User: The target is a DUF4250 domain-containing protein from Agarivorans: MLDQQRVQQMDINILVSIVNMQIRNEFSSFTELCRFYELNQSQLSQRLASAGYQLQAKQQQFTAA

The starting antibody Fv, numbered sequentially along each chain, is: VH: QVQLVQSGAEVKKPGASVKVSCKAFGYTSTRYNIHWVRQAPGQGLEWVGWIKIDDGRTNYAQKFQGRVTMTRDTSISTAYMELSRLRSDDTAVYYCARFDLLLASFDIWGQGTMVTVSS VL: DIQMTQSPSSVSASVGDRVTIACRASESISVLLNWYQQRPGKAPQLLIYAASFLQSGVPSRFSGSGSGTDFTLTINSLQPEDFATYYCQQVEYLPYTFGGGTKLEIK

Here is the predicted structure of the unmutated complex.
Amino acid sequence: MLDQQRVQQMDINILVSIVNMQIRNEFSSFTELCRFYELNQSQLSQRLASAGYQLQAKQQQFTAA
Amino acid sequence: QVQLVQSGAEVKKPGASVKVSCKAFGYTSTRYNIHWVRQAPGQGLEWVGWIKIDDGRTNYAQKFQGRVTMTRDTSISTAYMELSRLRSDDTAVYYCARFDLLLASFDIWGQGTMVTVSS
Amino acid sequence: DIQMTQSPSSVSASVGDRVTIACRASESISVLLNWYQQRPGKAPQLLIYAASFLQSGVPSRFSGSGSGTDFTLTINSLQPEDFATYYCQQVEYLPYTFGGGTKLEIK
Repeated sequence: MLDQQRVQQMDINILVSIVNMQIRNEFSSFTELCRFYELNQSQLSQRLASAGYQLQAKQQQFTAA
Repeated sequence: QVQLVQSGAEVKKPGASVKVSCKAFGYTSTRYNIHWVRQAPGQGLEWVGWIKIDDGRTNYAQKFQGRVTMTRDTSISTAYMELSRLRSDDTAVYYCARFDLLLASFDIWGQGTMVTVSS
Repeated sequence: DIQMTQSPSSVSASVGDRVTIACRASESISVLLNWYQQRPGKAPQLLIYAASFLQSGVPSRFSGSGSGTDFTLTINSLQPEDFATYYCQQVEYLPYTFGGGTKLEIK
């Protein structure tokens, strides 16, 4: 089980790198990654958005807007 | 405690196959991917591939395509790696390892399974 | 595939010494580099993840640094239990690849 506390404490720029790497290497979408680890997708997306990262739907990668 | 326990050592002849098991304890196995890494005697570490425990999808290093098959049995929290058409340079310790998302790393390793291929 | 070049391949040192091990990636891996310790006859154990973060239970004498292509592991004030082989690993791109290892031996 992925720890919600660990997600919230991680440096946001490192978190986005890990999320993007996981989508690229071990999943096919952000939705699949969140479902697999039982992460709150809206909360995680909003946290990344607050740091300026938006999901590019075609690539399934977060980029700085 | 969280651990991965692997099947025992194997001695095989060239051309045979070997199937190594990796049983998960202390965590929900369907919530993680299992990776396989091997180490020839006195050598470094080599990634073989991963299996997604919940749905059985796999990704193999190109070097092993066509010779490796990874499977799992979720009812007993066990992953398997089968390597076919064995040759002497397949002699190695084979490890299973759990990949942790936030660590982006192998945080739990099995104890290793020595596979010896000799005539 | 991303090649990970580790140096030195071996080093002899004494208890109390400071040792630095280098790892270079053939292309940028941002900070997605891990360090593992492997004692003889044992499985590798995670020391450092994301280039610089210590795994739980790892002594503070271990530290990591770097980003992009150049990374280091530093062990301050070596202890007898630190004599082992150390591997770096990149996880930015499949296949995940390891450095060739650095064997740390007691002098």

All structures and binding changes here are a model's predictions, not measurements.

Imagine mutating light-chain phenylalanine 53 to leucine. How would affinity compare?

Model: Predicted affinity is roughly unchanged. Leucine rests against target Ile14 as the ring does, so a smaller hydrophobic side chain seems sufficient. The starting design remains the current lead.

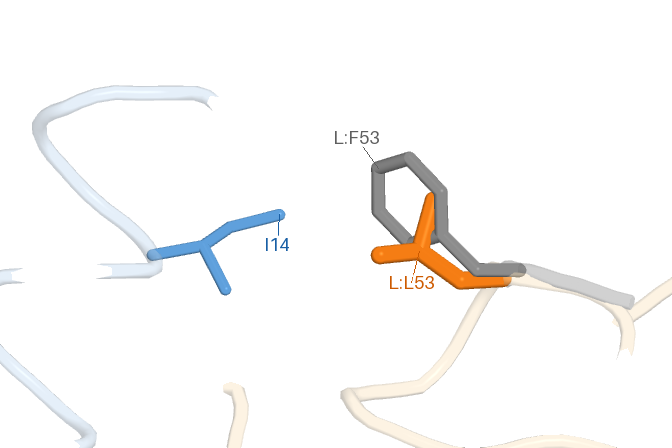
Light-chain phenylalanine 53 to leucine beside target Ile14, with the old side chain gray, the new one orange and target residues blue. The close-ups each come from a single predicted structure, whose polar contacts are dashed; the text follows the consensus of the predictions, so the two can differ.

User: Does combining heavy-chain aspartate 54 to arginine with light-chain valine 31 to tyrosine and tyrosine 96 to methionine cost any binding?

Model: Yes, predicted binding falls. Light-chain Met96 loses the tyrosine's contact with target Asn25 and hydrogen bond to Glu26, and heavy-chain Trp50 stops bonding to the Asn25 backbone. That may outweigh new contacts with target Phe36 and Ile14.

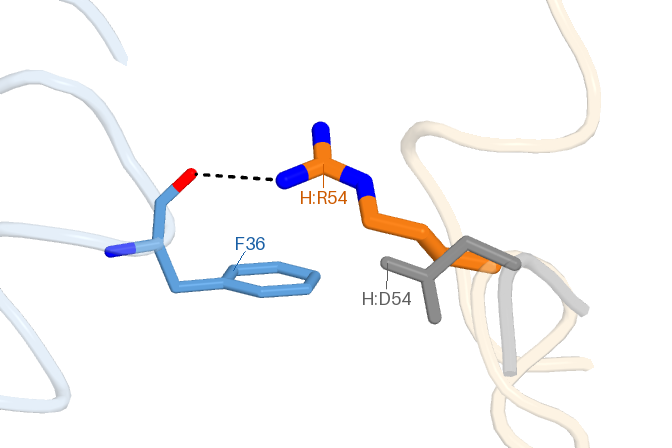
Heavy-chain aspartate 54 to arginine near target Phe36, with the old binder overlaid on the new pose.

User: Is light-chain leucine 32 to asparagine worse than the current lead?

Model: Yes, it is predicted to be worse. This CDR-L1 leucine lies against target Ser17 and Met21. Asparagine keeps the Met21 contact and hydrogen-bonds to Ser17, but a polar amide may suit that surface less well. Heavy-chain Asp100 also loses its salt bridge to target Arg6.

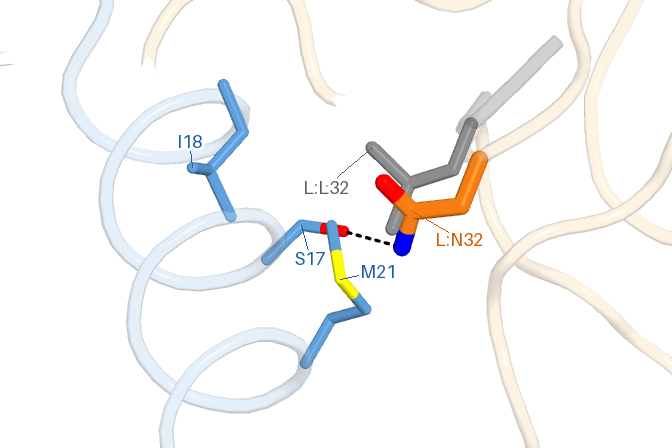
Light-chain leucine 32 to asparagine beside target Ser17, Ile18 and Met21.

User: How would affinity compare with heavy-chain lysine 52 to valine and phenylalanine 99 to tyrosine, plus light-chain leucine 94 to threonine?

Model: Predicted affinity is far lower. Heavy-chain Val52 cannot make lysine's hydrogen bond to the target Glu26 backbone, and Tyr99 trades packing across target Met21, Gln22 and Glu26 for a bond to Gln22. Light-chain Thr94 still meets target Asn25, but heavy-chain Trp50 and light-chain Val91 stop bonding there. Any of these could contribute.

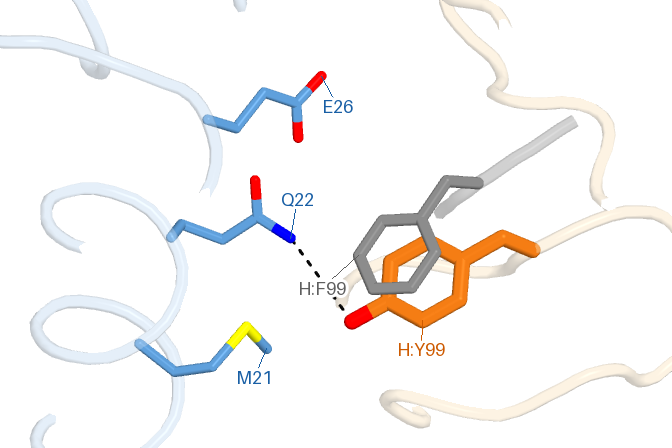
Heavy-chain phenylalanine 99 to tyrosine beside target Met21, Gln22 and Glu26.

User: Do heavy-chain tryptophan 50 to tyrosine and aspartate 54 to tryptophan, with light-chain glutamate 92 to asparagine, cost us anything?

Model: Yes, modelled binding weakens. Both heavy-chain replacements preserve their contacts, but light-chain Asn92 swaps a salt bridge with target Arg24 for a hydrogen bond. Losing the charge pair is a plausible cause, though it is not isolated.

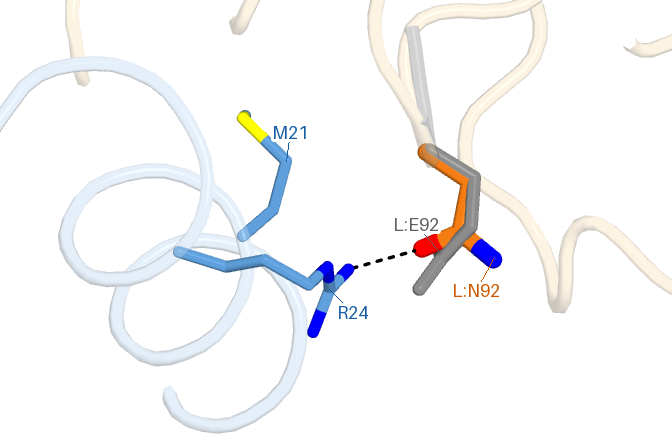
Light-chain glutamate 92 to asparagine near target Met21 and Arg24.

User: Is the heavy-chain asparagine 33 to isoleucine mutant worse?

Model: No, it is predicted to bind better and becomes the current lead. This CDR-H1 position gives up a hydrogen bond to target Glu26 and nestles against Glu26, Phe27 and Phe36. The aromatic patch apparently prefers a hydrophobic neighbor. Heavy-chain Lys52 also gains a salt bridge to target Glu32.

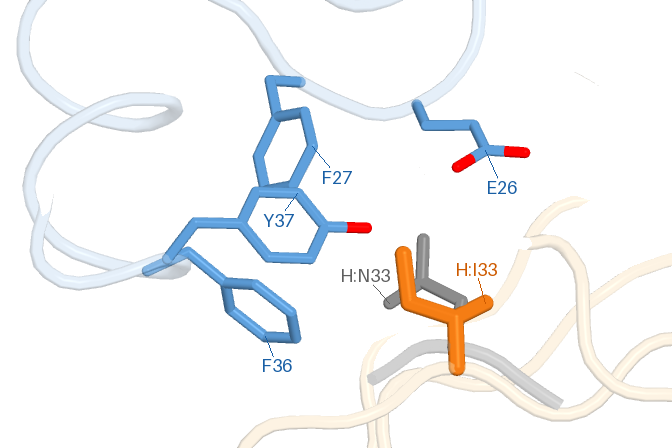
Heavy-chain asparagine 33 to isoleucine among target Glu26, Phe27, Phe36 and Tyr37.

User: Suppose we add only heavy-chain aspartate 54 to threonine. How does affinity compare?

Model: Expected affinity is lower. Either residue touches target Phe36 from CDR-H2, while heavy-chain Arg31 shifts from packing against Phe36 to bonding with its backbone. These contacts do not clearly explain the drop.

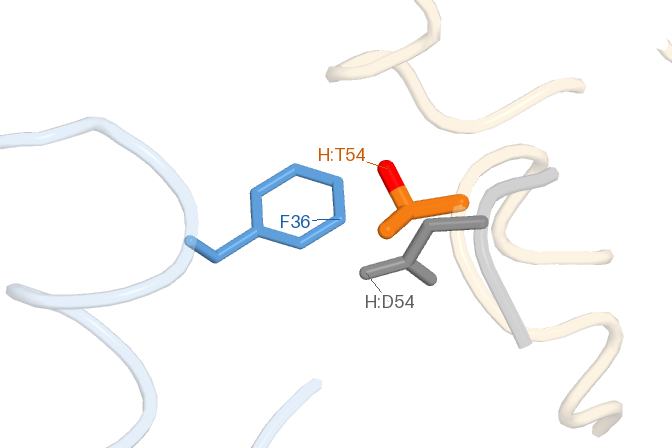
Heavy-chain aspartate 54 to threonine beside target Phe36.

User: Is there a cost to heavy-chain arginine 31 to asparagine and phenylalanine 99 to tyrosine, with light-chain tyrosine 93 to serine?

Model: Yes, computed binding declines. Heavy-chain Asn31 forfeits the salt bridge to target Glu38, and light-chain Ser93 no longer leans on target Arg24. New hydrogen bonds to target Phe36 and Gln22 seem not to compensate.

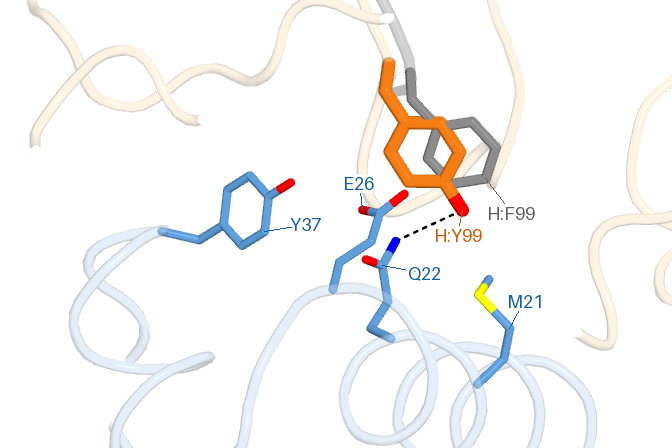
Heavy-chain phenylalanine 99 to tyrosine among target Met21, Gln22, Glu26 and Tyr37.

User: Is a mutant with heavy-chain tyrosine 32 to phenylalanine, plus light-chain valine 91 to threonine and leucine 94 to methionine, worse?

Model: Yes, it is predicted to be far worse. Heavy-chain position 32 only grazes the target either way. Light-chain Met94 adds contact with target Glu26, but light-chain Thr91 and heavy-chain Trp50 lack the earlier hydrogen bonds to target Asn25, suggesting a disturbed fit there.

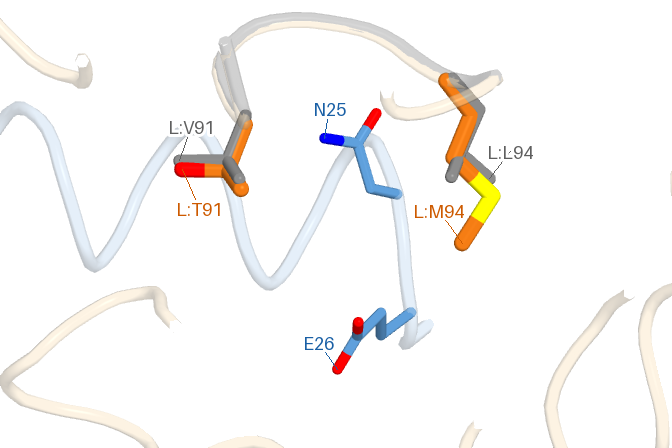
Light-chain leucine 94 to methionine and valine 91 to threonine near target Asn25 and Glu26.

User: Imagine heavy-chain leucine 101 to glycine alone. How would affinity compare?

Model: Predicted affinity is comparable, so the current lead stays. Packing against target Gln22 and Tyr37 disappears from this CDR-H3 position, perhaps offset by a hydrogen bond from glycine's backbone to Gln22.

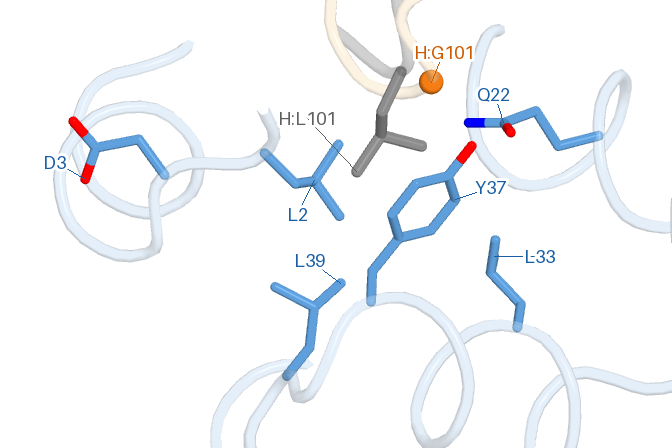
Heavy-chain leucine 101 to glycine near target Gln22, Leu33, Tyr37 and Leu39.

User: Does heavy-chain arginine 98 to serine cost anything?

Model: No, modelled binding holds. Arginine only brushes target Met1 and serine makes no lasting contact, so little seems at stake. The mutation is not kept.

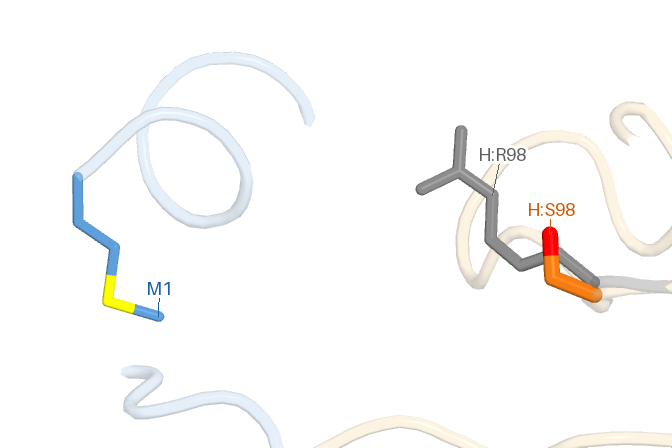
Heavy-chain arginine 98 to serine near target Met1.

User: Is combining heavy-chain lysine 52 to arginine, aspartate 54 to leucine and leucine 101 to phenylalanine worse?

Model: No, predicted binding improves, making this the current lead. Arg52 keeps lysine's interactions and joins Leu54 against target Phe36. Phe101 retains target Gln22 and Tyr37 while reaching Ile18, Leu33 and Leu39. Fuller coverage of hydrophobic surface probably helps, though no single mutation can take the credit.

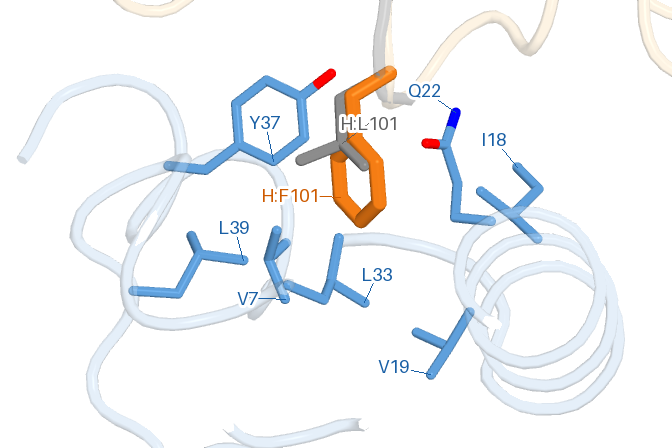
Heavy-chain leucine 101 to phenylalanine among target Ile18, Gln22, Leu33, Tyr37 and Leu39.

User: How would affinity compare after heavy-chain leucine 102 to isoleucine?

Model: It is predicted to be about the same. Both isomers sit against target Arg6, Val7 and Met10, suggesting that either branching pattern fits. Leucine stays.

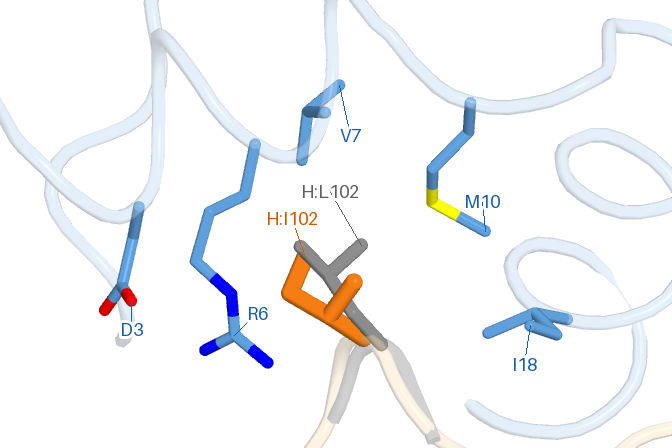
Heavy-chain leucine 102 to isoleucine beside target Arg6, Val7 and Met10.

User: Does light-chain phenylalanine 53 to leucine cost anything in the current lead?

Model: No, expected binding holds. Contact with target Ile14 again survives without an aromatic ring in this CDR-L2 position. The current lead keeps phenylalanine.

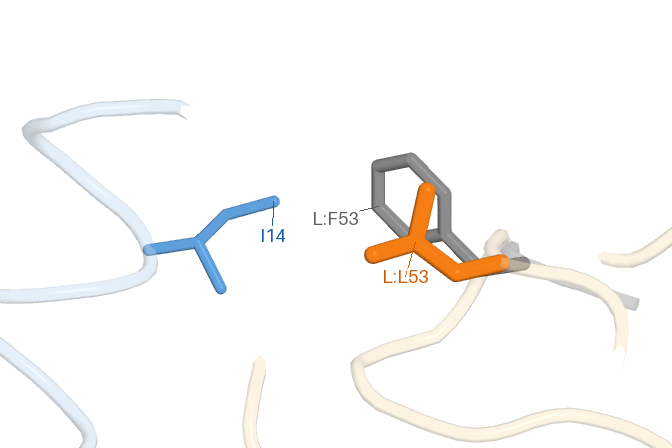
Light-chain phenylalanine 53 to leucine beside target Ile14.

User: Is heavy-chain histidine 35 to leucine, with light-chain glutamate 92 to arginine and leucine 94 to tryptophan, worse?

Model: Yes, predicted binding is far worse. Light-chain Arg92 puts positive charge beside target Arg24, likely turning attraction into repulsion. Heavy-chain Leu35 loses the hydrogen bond to target Glu26. Light-chain Trp94 gains a backbone bond to target Asn25, but heavy-chain Trp50 and light-chain Val91 lose their bonds to it.

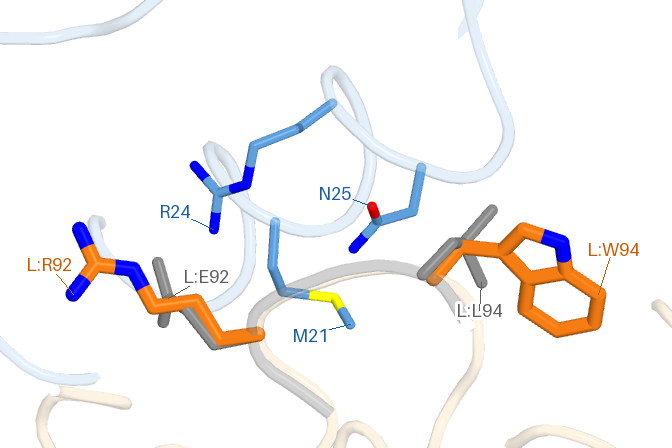
Light-chain glutamate 92 to arginine and leucine 94 to tryptophan near target Met21, Arg24 and Asn25.

User: Imagine changing only heavy-chain leucine 103 to threonine. How would affinity compare?

Model: Predicted affinity is higher, and this becomes the current lead. Leucine only skims target Arg6 and threonine only skims Ile18, so the effect may be indirect, through CDR-H3 settling differently. Heavy-chain Phe101 gains target Val7 and Leu15 while leaving Leu39, and light-chain Ala50 meets target Ile14. The gain comes despite heavy-chain His35 losing its bond to target Glu26.

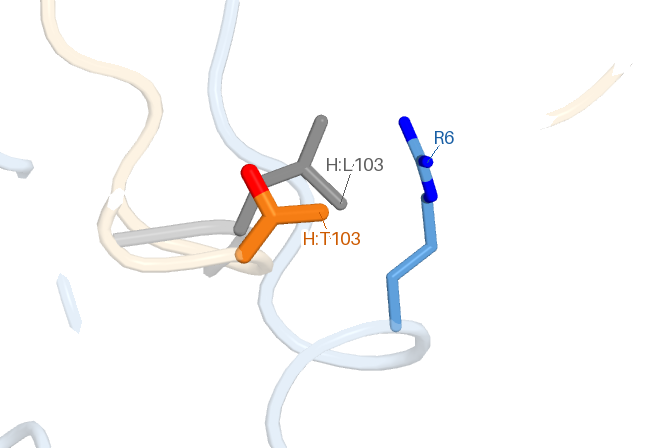
Heavy-chain leucine 103 to threonine near target Arg6.

User: Which design is best overall, and what does this target want?

Model: The best carries heavy-chain Ile33, Arg52, Leu54, Phe101 and Thr103, and is predicted to bind far better than the start: VH: QVQLVQSGAEVKKPGASVKVSCKAFGYTSTRYIIHWVRQAPGQGLEWVGWIRILDGRTNYAQKFQGRVTMTRDTSISTAYMELSRLRSDDTAVYYCARFDFLTASFDIWGQGTMVTVSS VL: DIQMTQSPSSVSASVGDRVTIACRASESISVLLNWYQQRPGKAPQLLIYAASFLQSGVPSRFSGSGSGTDFTLTINSLQPEDFATYYCQQVEYLPYTFGGGTKLEIK

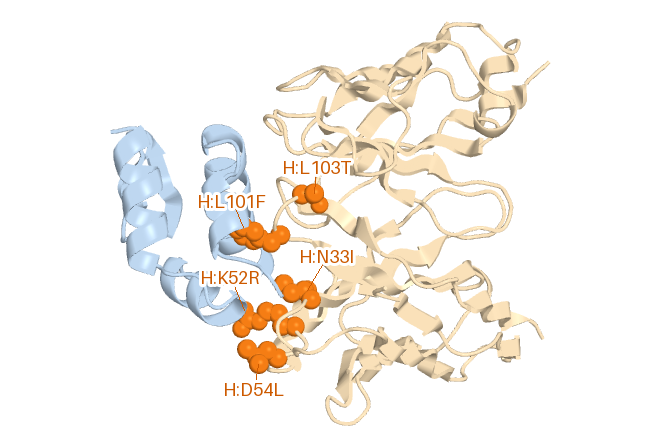
The final complex, with the target pale blue, the binder pale orange and side chains that differ from the start as orange spheres.

The predictions favor hydrophobic packing against target Phe27 and Phe36, most clearly from heavy-chain Ile33. They also favor, as a set, a long cation at heavy-chain 52, leucine at 54 and an aromatic ring at 101, with the smaller, polar threonine at 103. Light-chain Leu32 is better left nonpolar, while light-chain 53 and heavy-chain 102 tolerate similar hydrophobic residues.

Around that packing, they favor keeping light-chain Glu92 paired with target Arg24, heavy-chain Arg31 with target Glu38, and light-chain Tyr96 bonded to target Glu26. Threonine at heavy-chain 54 is disfavored. Judging only from combined mutations, avoid positive charge facing target Arg24, tyrosine at heavy-chain 99 and disruption around target Asn25, whose backbone bond with heavy-chain Trp50 disappears in every large predicted loss.